An arginine stands on a loop at the rim of this site, beside a patch of valine, leucine and phenylalanine side chains, with acidic residues along another edge. The target is a glutaredoxin-like domain from Propionibacteriales, and its partner is an 88-residue helical minibinder. Every structure and outcome here is computed, and none has been measured.

The target sequence: MTPPSRVVLLTRAGCHLCVEAEATLRRTCEDLGVAWRALDIDSEPDLRAGFTDHVPVTFVDRQLLSYWFLDEDALRAALSQPAPSRRTTSGFPPSTSSPERMQP

The starting binder: PSRRRRRRRFRRFRRDYFRALRRLRRYARAGDFDAIFIIFYALVRRYSPGRTERASRRLRRFDDAAEMAEAAERFLRRLFLELRAAAR

Predicted structure:
């Protein structure tokens, strides 16, 4: 039920760099009207195991942008590209197959 | 030697793999694309870092959480079999 965000920030409580990265991310995403989300790595064992030494971690459009330091210019450049998404023609087949090949 | 290291690595991966499958299925039911992607990314980065970006790129264009989770699980199952074989 949660729609995808363009930017995902992995963070944890008590992290100095995370406070700075979140401030940069919030400011930039608000300027650009872009949805974003922070995820606490301590809420998931796999995230804690994978990212404890790397927070804050920034992903844009399901691609790693940076560890530790979030560069605002790099973030803006990544967001200047259109989001990769499926077309909204949900359920509509892209082509119509010949009925005689589809019939038993 | 390197066999002992591979066996220890596989045991860690096996624990993490079965936990991840349960979480991916839960997040797929909740429609949480971000959690599905990030858990997948974390696991591949730890256990097959050379393939992380290529594997995660395959998940970028999914717009159905169940399909995304199935693709992630398929990759992780293949990795499971590879690491198990390497630990023999």
């Amino acid at each position: 039920m949660t729609p995808p965000s363009r930017v995902v920030l992995l963070t944890r409580a008590g992290c100095h760099l995370c406070v700075e990265a979140e401030a940069t991310l919030r400011r930039t995403c608000e300027d650009l009207g872009v949805a974003w989300r922070a995820l606490d790595i301590d809420s998931e064992p796999d995230l804690r195991a994978g990212f404890t030494d790397h927070v804050p971690v920034t992903f844009v459009d399901r691609q790693l942008l940076s560890y530790w330091f979030l560069d605002e210019d790099a973030l803006r450049a990544a967001l200047s590209q259109p989001a990769p998404s499926r077309r909204t023609t949900s359920g509509f087949p892209p082509s119509t197959s010949s009925p005689e090949r589809m019939q038993p | 030697p390197s066999r002992r290291r591979r066996r220890r690595r596989f045991r860690r991966f096996r624990r993490d793999y079965f936990r991840a499958l349960r979480r991916l299925r839960r997040y797929a039911r909740a429609g949480d694309f971000d959690a599905i992607f990030i858990i997948f990314y974390a696991l591949v980065r730890r256990y097959s870092p050379g393939r992380t970006e290529r594997a995660s790129r395959r998940l970028r264009r999914f717009d159905d959480a169940a399909e995304m989770a199935e693709a992630a699980e398929r990759f992780l199952r293949r990795l499971f079999l590879e690491l198990r074989a390497a630990a023999r």

In the starting model, the binder's second helix lays Phe37, Ile38, Tyr41 and Ala42 across the hydrophobic patch. Its first helix faces target Glu44 and Asp46, and the loop before its fourth helix runs past that arginine, target Arg62, and the target's C-terminal tail. All mutations are in the binder, and each mutant is compared with the baseline, the best design so far.

D63H replaces a loop aspartate that rests against target Arg86. The way I read the prediction, it is a non-event for binding. The histidine still touches Arg86 and adds a hydrogen bond to the backbone of target Ser85, while binder Arg46 slips off target Ala49. The new bond apparently buys little, and the starting design remains the baseline.

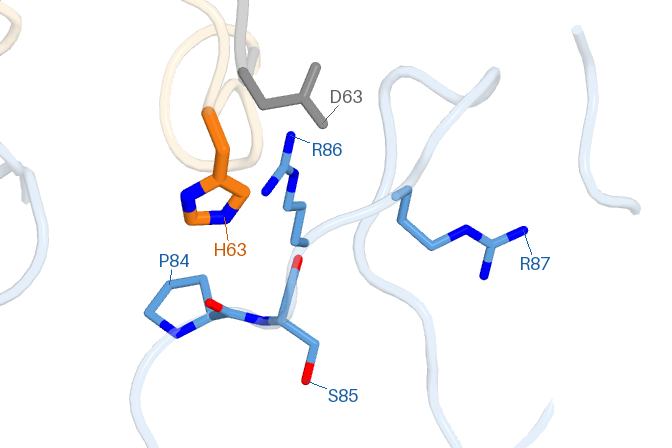
D63H beside target Pro84 to Arg87, with the old side chain in gray, the new one in orange and the target's residues in blue. Here and below, any dashes link polar atoms that lie close in one sampled model; a bond that most other predictions lack is treated as absent in the text.

R61Q changes a loop arginine whose backbone hydrogen-bonds to target Arg86. The change is predicted to be neutral for binding and is not kept. The glutamine lies against target Arg87 and hydrogen-bonds to it, including backbone to backbone, so one hold on the tail seems to substitute for another.

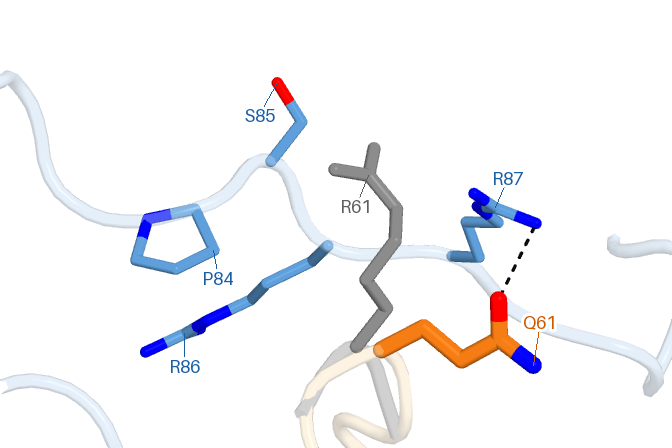
R61Q with target Pro84, Ser85, Arg86 and Arg87.

D16E and D32G come together. Binder Asp16 sits in the first helix near the like charge of target Asp46, and binder Asp32, in the following loop, forms a salt bridge with target Arg37. With both applied, predicted binding weakens sharply. The model cannot place this mutant reliably, so there are no new contacts to read. Glycine would forfeit the salt bridge and loosen the loop, while glutamate keeps the repulsion, but I cannot separate their effects.

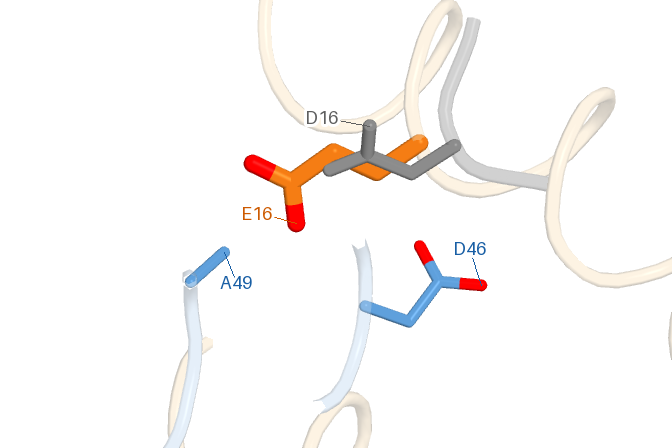
D16E near target Asp46 and Ala49.

I38M is paired with E67A. Binder Ile38 sits in the middle of the patch, against target Val8, Leu10, Leu39, Leu47 and Phe59, whereas binder Glu67, in the fourth helix, has no lasting contact. As I see it, the pair is a gain for predicted binding, and it becomes the baseline. The methionine trades target Val8 for Phe51, and binder Ala42 and Leu43 pick up target Leu47 and Asp46, respectively. A flexible, unbranched side chain may let the helix settle more closely. Alanine also favors helices, though, so neither mutation can claim the credit alone.

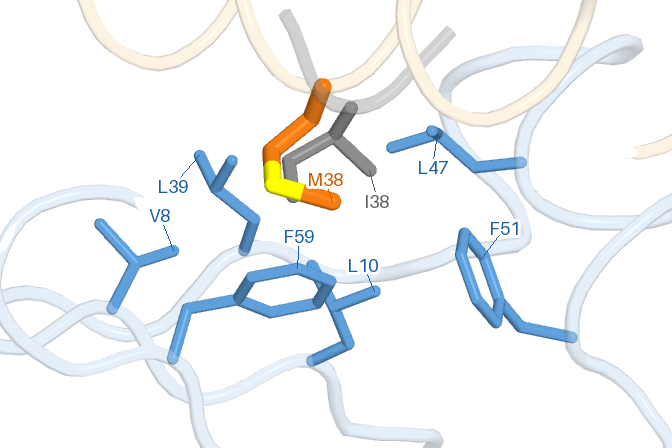
I38M among target Val8, Leu10, Leu39, Leu47, Phe51 and Phe59.

R46H alters a second-helix arginine that only grazes target Ala49. The change hurts modelled binding and is dropped. The histidine finds no steady partner, and binder Leu43 loses target Asp46. Perhaps the long, positive arginine suits this acidic edge more than its slight contact suggests.

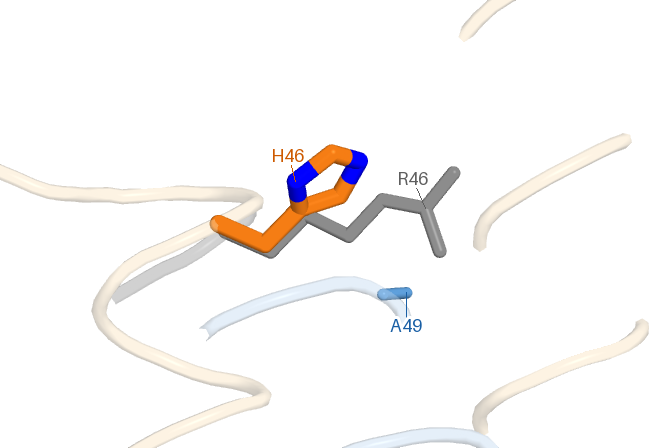
R46H next to target Ala49.

F62Y adds a hydroxyl to a loop phenylalanine that hydrogen-bonds to target Arg62 through its backbone. When it is applied, the hold on the target is expected to persist essentially unchanged, and the baseline stands. Tyrosine makes the same bond, as one might expect when the ring takes no part in it.

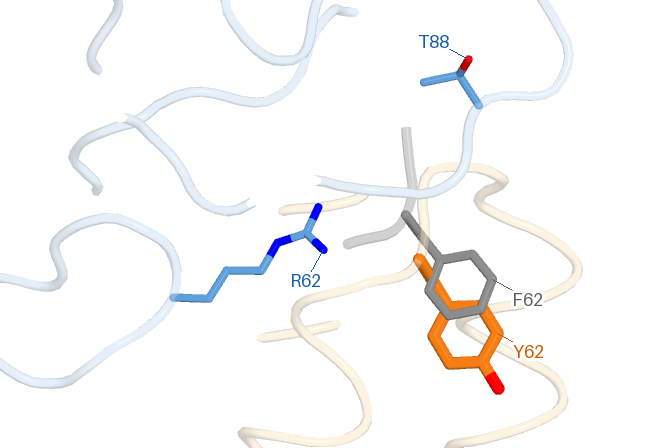
F62Y with target Arg62 and Thr88.

D64K reverses the charge of a loop residue that just brushes target Thr89. To my eye, the computed result is a non-event, and it is not carried forward. The lysine has no stable contact. Binder Asp34 gains a hydrogen bond to the backbone of target Ser5 and binder Met38 reaches target Val8, while binder Phe62 loses its bond to target Arg62. These small adjustments may cancel.

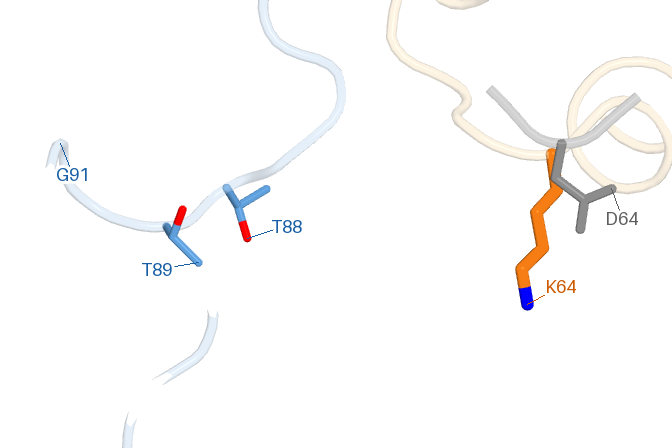
D64K near target Thr88, Thr89 and Gly91.

R60G with R61Q removes two neighboring loop charges. Binder Arg60 lies against target Arg62 and Gln63 and hydrogen-bonds to both, and binder Arg61 now bonds to the backbone of target Ser85. The double change is neutral for predicted binding and is set aside. Binder Gly60 keeps the backbone bond to target Arg62, and binder Gln61 pairs backbones with target Arg87. Binder Leu59 and Met68 let go of target Arg62, as binder Ala42 does of target Leu47. I suspect the surviving main-chain bonds are enough here.

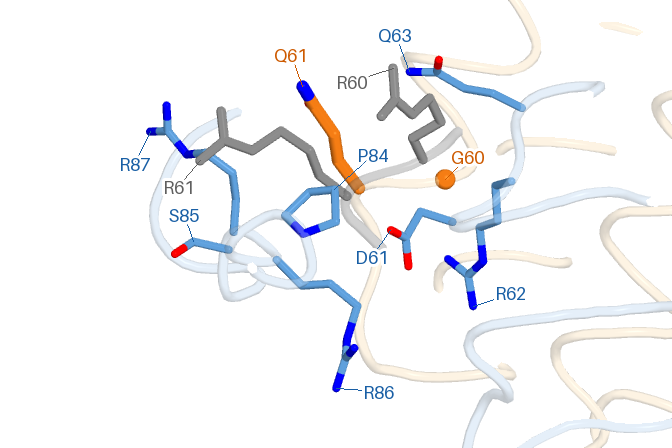
R60G and R61Q with target Asp61 to Gln63 and Pro84 to Arg87.

R60G alone takes away the side chain that lies against target Arg62 and Gln63. Modelled binding should stay about where it is, so the baseline does too. The glycine backbone bonds to target Arg62 and Arg86, binder Arg61 pairs backbones with target Arg87, and the contacts lost elsewhere in the double mutant go again. The arginine side chain at binder position 60 looks dispensable in this setting.

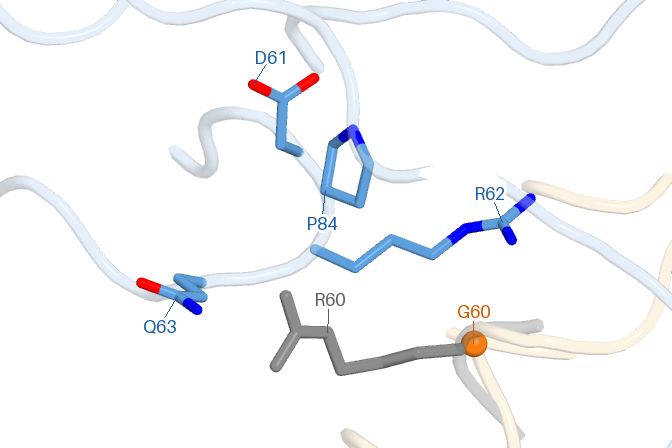
R60G beside target Asp61, Arg62, Gln63 and Pro84.

D34Y comes with R60T. Binder Asp34, early in the second helix, forms a salt bridge with target Arg37, hydrogen-bonds to target Ser5 and touches target Val8; binder Arg60 meets target Arg62 and Gln63. I read this as a large loss for predicted binding, and no trustworthy arrangement of the complex emerges. Since position 60 tolerates glycine, my suspicion falls on putting a bulky, neutral ring in place of a well-paired carboxylate, although threonine is not tested alone.

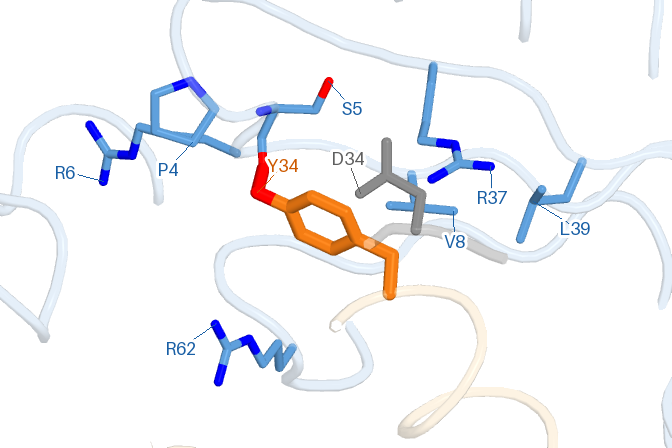
D34Y with nearby target residues, including Ser5, Val8, Arg37 and Leu39.

D63Q returns to the aspartate resting on target Arg86. The change is computed to be neutral for binding and is not retained. The glutamine makes no lasting contact, while binder Asp34 gains the backbone of target Ser5 and binder Met38 gains target Val8. Taken with the histidine mutant, this suggests that little depends on this side chain.

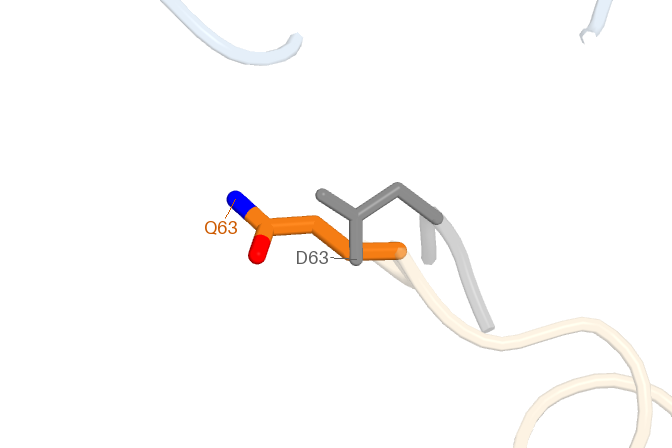
D63Q, with the old binder laid onto the new pose and no target residue close enough to draw.

M68D puts a carboxylate where a fourth-helix methionine leans on target Arg62. When it is applied, the predicted hold on the target strengthens, and this mutant becomes the baseline. Binder Asp68 forms a salt bridge with that arginine, and binder Met38 adds target Val8. The loop adjusts too: binder Arg60 leaves target Arg62 and Gln63 and approaches target Arg87, while binder Arg61 nears target Arg62. With so many positive charges crowded together, an acid probably offers more than the methionine's packing does.

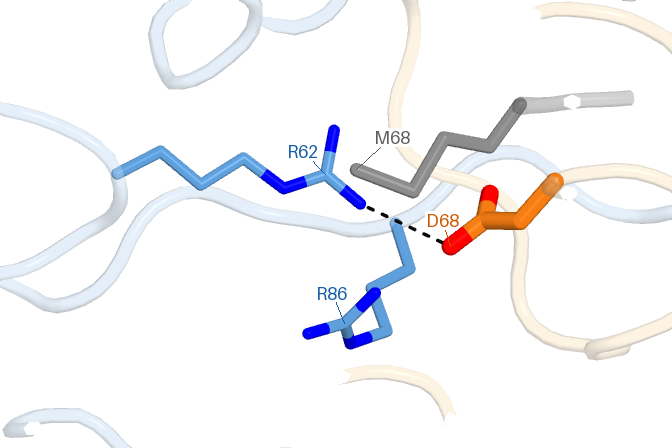
M68D with target Arg62 and Arg86.

R61Q is now made on this baseline. Here binder Arg61 lies against target Arg62, Pro84 and Arg86, despite the like charges, and hydrogen-bonds to the backbones of target Asp61 and Arg87. The way I see it, the result is a large loss for modelled binding. The glutamine has no steady contact, and the binder shifts. Its Arg19 loses target Pro45 and Asp46, and its Met38 loses target Leu47. New contacts, including a salt bridge from binder Asp34 to target Arg62, do not compensate. The same mutation is neutral in the starting design, so its cost seems to depend on how the surrounding binder is seated.

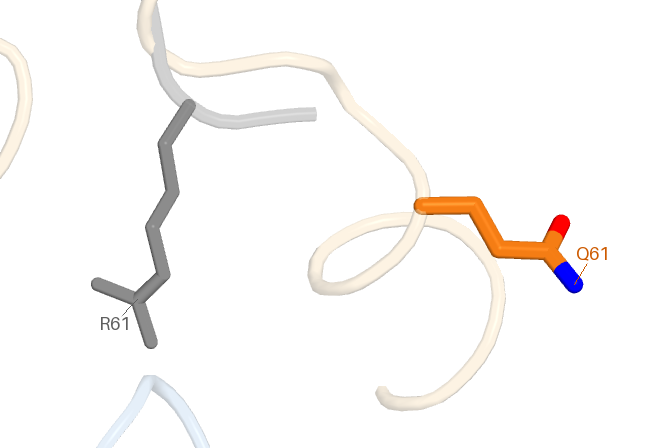
R61Q, with the old binder superposed on the new pose and no target residue near enough to show.

R46H is combined with L59V. Binder Arg46 skims target Ala49, and binder Leu59, in the loop, hydrogen-bonds through its backbone to target Arg62. The pair hurts predicted binding badly. The histidine again has no steady partner, the valine keeps the backbone bond, and binder Arg61 no longer rests on target Arg62. R46H probably contributes, given its earlier showing, but these modest contact changes do not explain so large a drop.

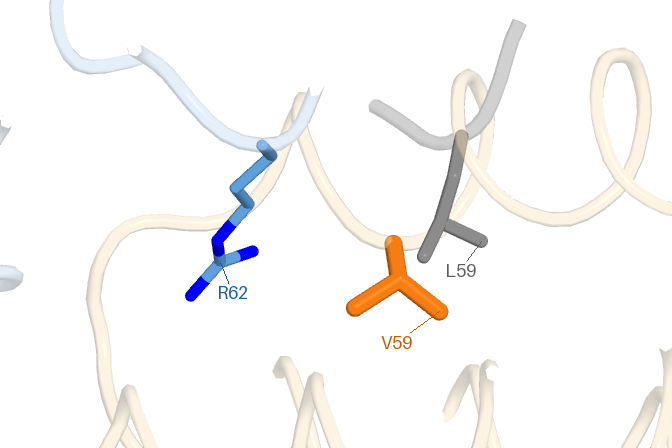
L59V beside target Arg62.

F33A accompanies R61Q. Binder Phe33, at the start of the second helix, touches target Pro4, and binder Arg61 spans target Asp61, Arg62 and the tail. With both applied, binding is expected to persist about unchanged, and the baseline stays. The glutamine only brushes target Arg86 and Arg87, but the alanine's backbone hydrogen-bonds to target Arg62. Since R61Q alone is so costly on this baseline, F33A appears to offset it, perhaps by letting the helix end approach that arginine.

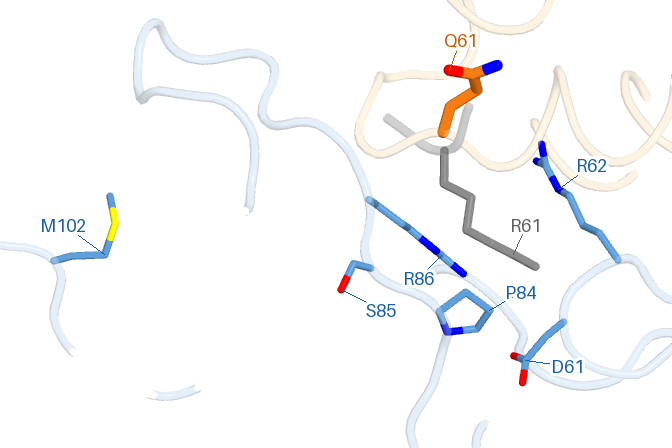
R61Q with target Asp61, Arg62, Pro84 to Arg86 and Met102.

F37D and L59D place two acids near target Arg62, which binder Phe37 lies against and binder Leu59 bonds through its backbone. By my reading, this is a large loss for predicted binding. Binder Asp37 touches the arginine without forming a salt bridge, and binder Asp59 loses steady contact. The binder shifts, its Met38 leaving target Phe51 and its Phe33 reaching target Met1. Either mutation could be responsible; I infer that an acid here needs the right geometry to repay the loss of a hydrophobic side chain.

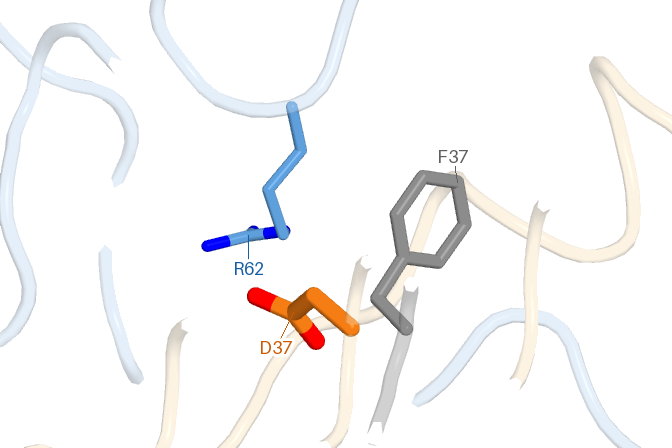
F37D next to target Arg62.

The best design overall carries I38M, E67A and M68D. It is predicted to bind far better than the starting design, with a confidently modelled interface.

Its sequence: PSRRRRRRRFRRFRRDYFRALRRLRRYARAGDFDAIFMIFYALVRRYSPGRTERASRRLRRFDDAAADAEAAERFLRRLFLELRAAAR

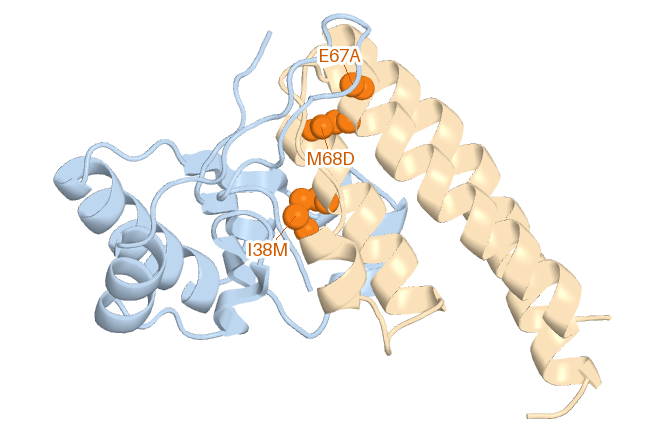
The whole final complex, with the target in pale blue, the binder in pale orange and the side chains that differ from the start as orange spheres.

What the predictions favor against this target is a hydrophobic center ringed by matched charges. In the center, binder Met38 spans target Val8, Leu10, Leu39, Leu47, Phe51 and Phe59, with the aromatic binder Tyr41 beside it, though the methionine's benefit is seen only together with binder Ala67. Around it, binder Asp32 and Asp34 meet target Arg37, binder Arg19 and Arg23 meet target Asp46 and Glu44, and binder Arg45 hydrogen-bonds to target Gly50, His54 and Tyr67. The clearest single preference is for an acid at binder position 68, facing target Arg62.

The binder's loop works largely through its backbone and tolerates the substitutions tried at positions 60, 62, 63 and 64. The predictions favor keeping binder Arg46 and, with Asp68 and Phe33 in place, Arg61. They also argue against removing the binder's acids at 32 and 34 or turning its hydrophobic residues at 37 and 59 into acids, although those warnings rest on double mutants.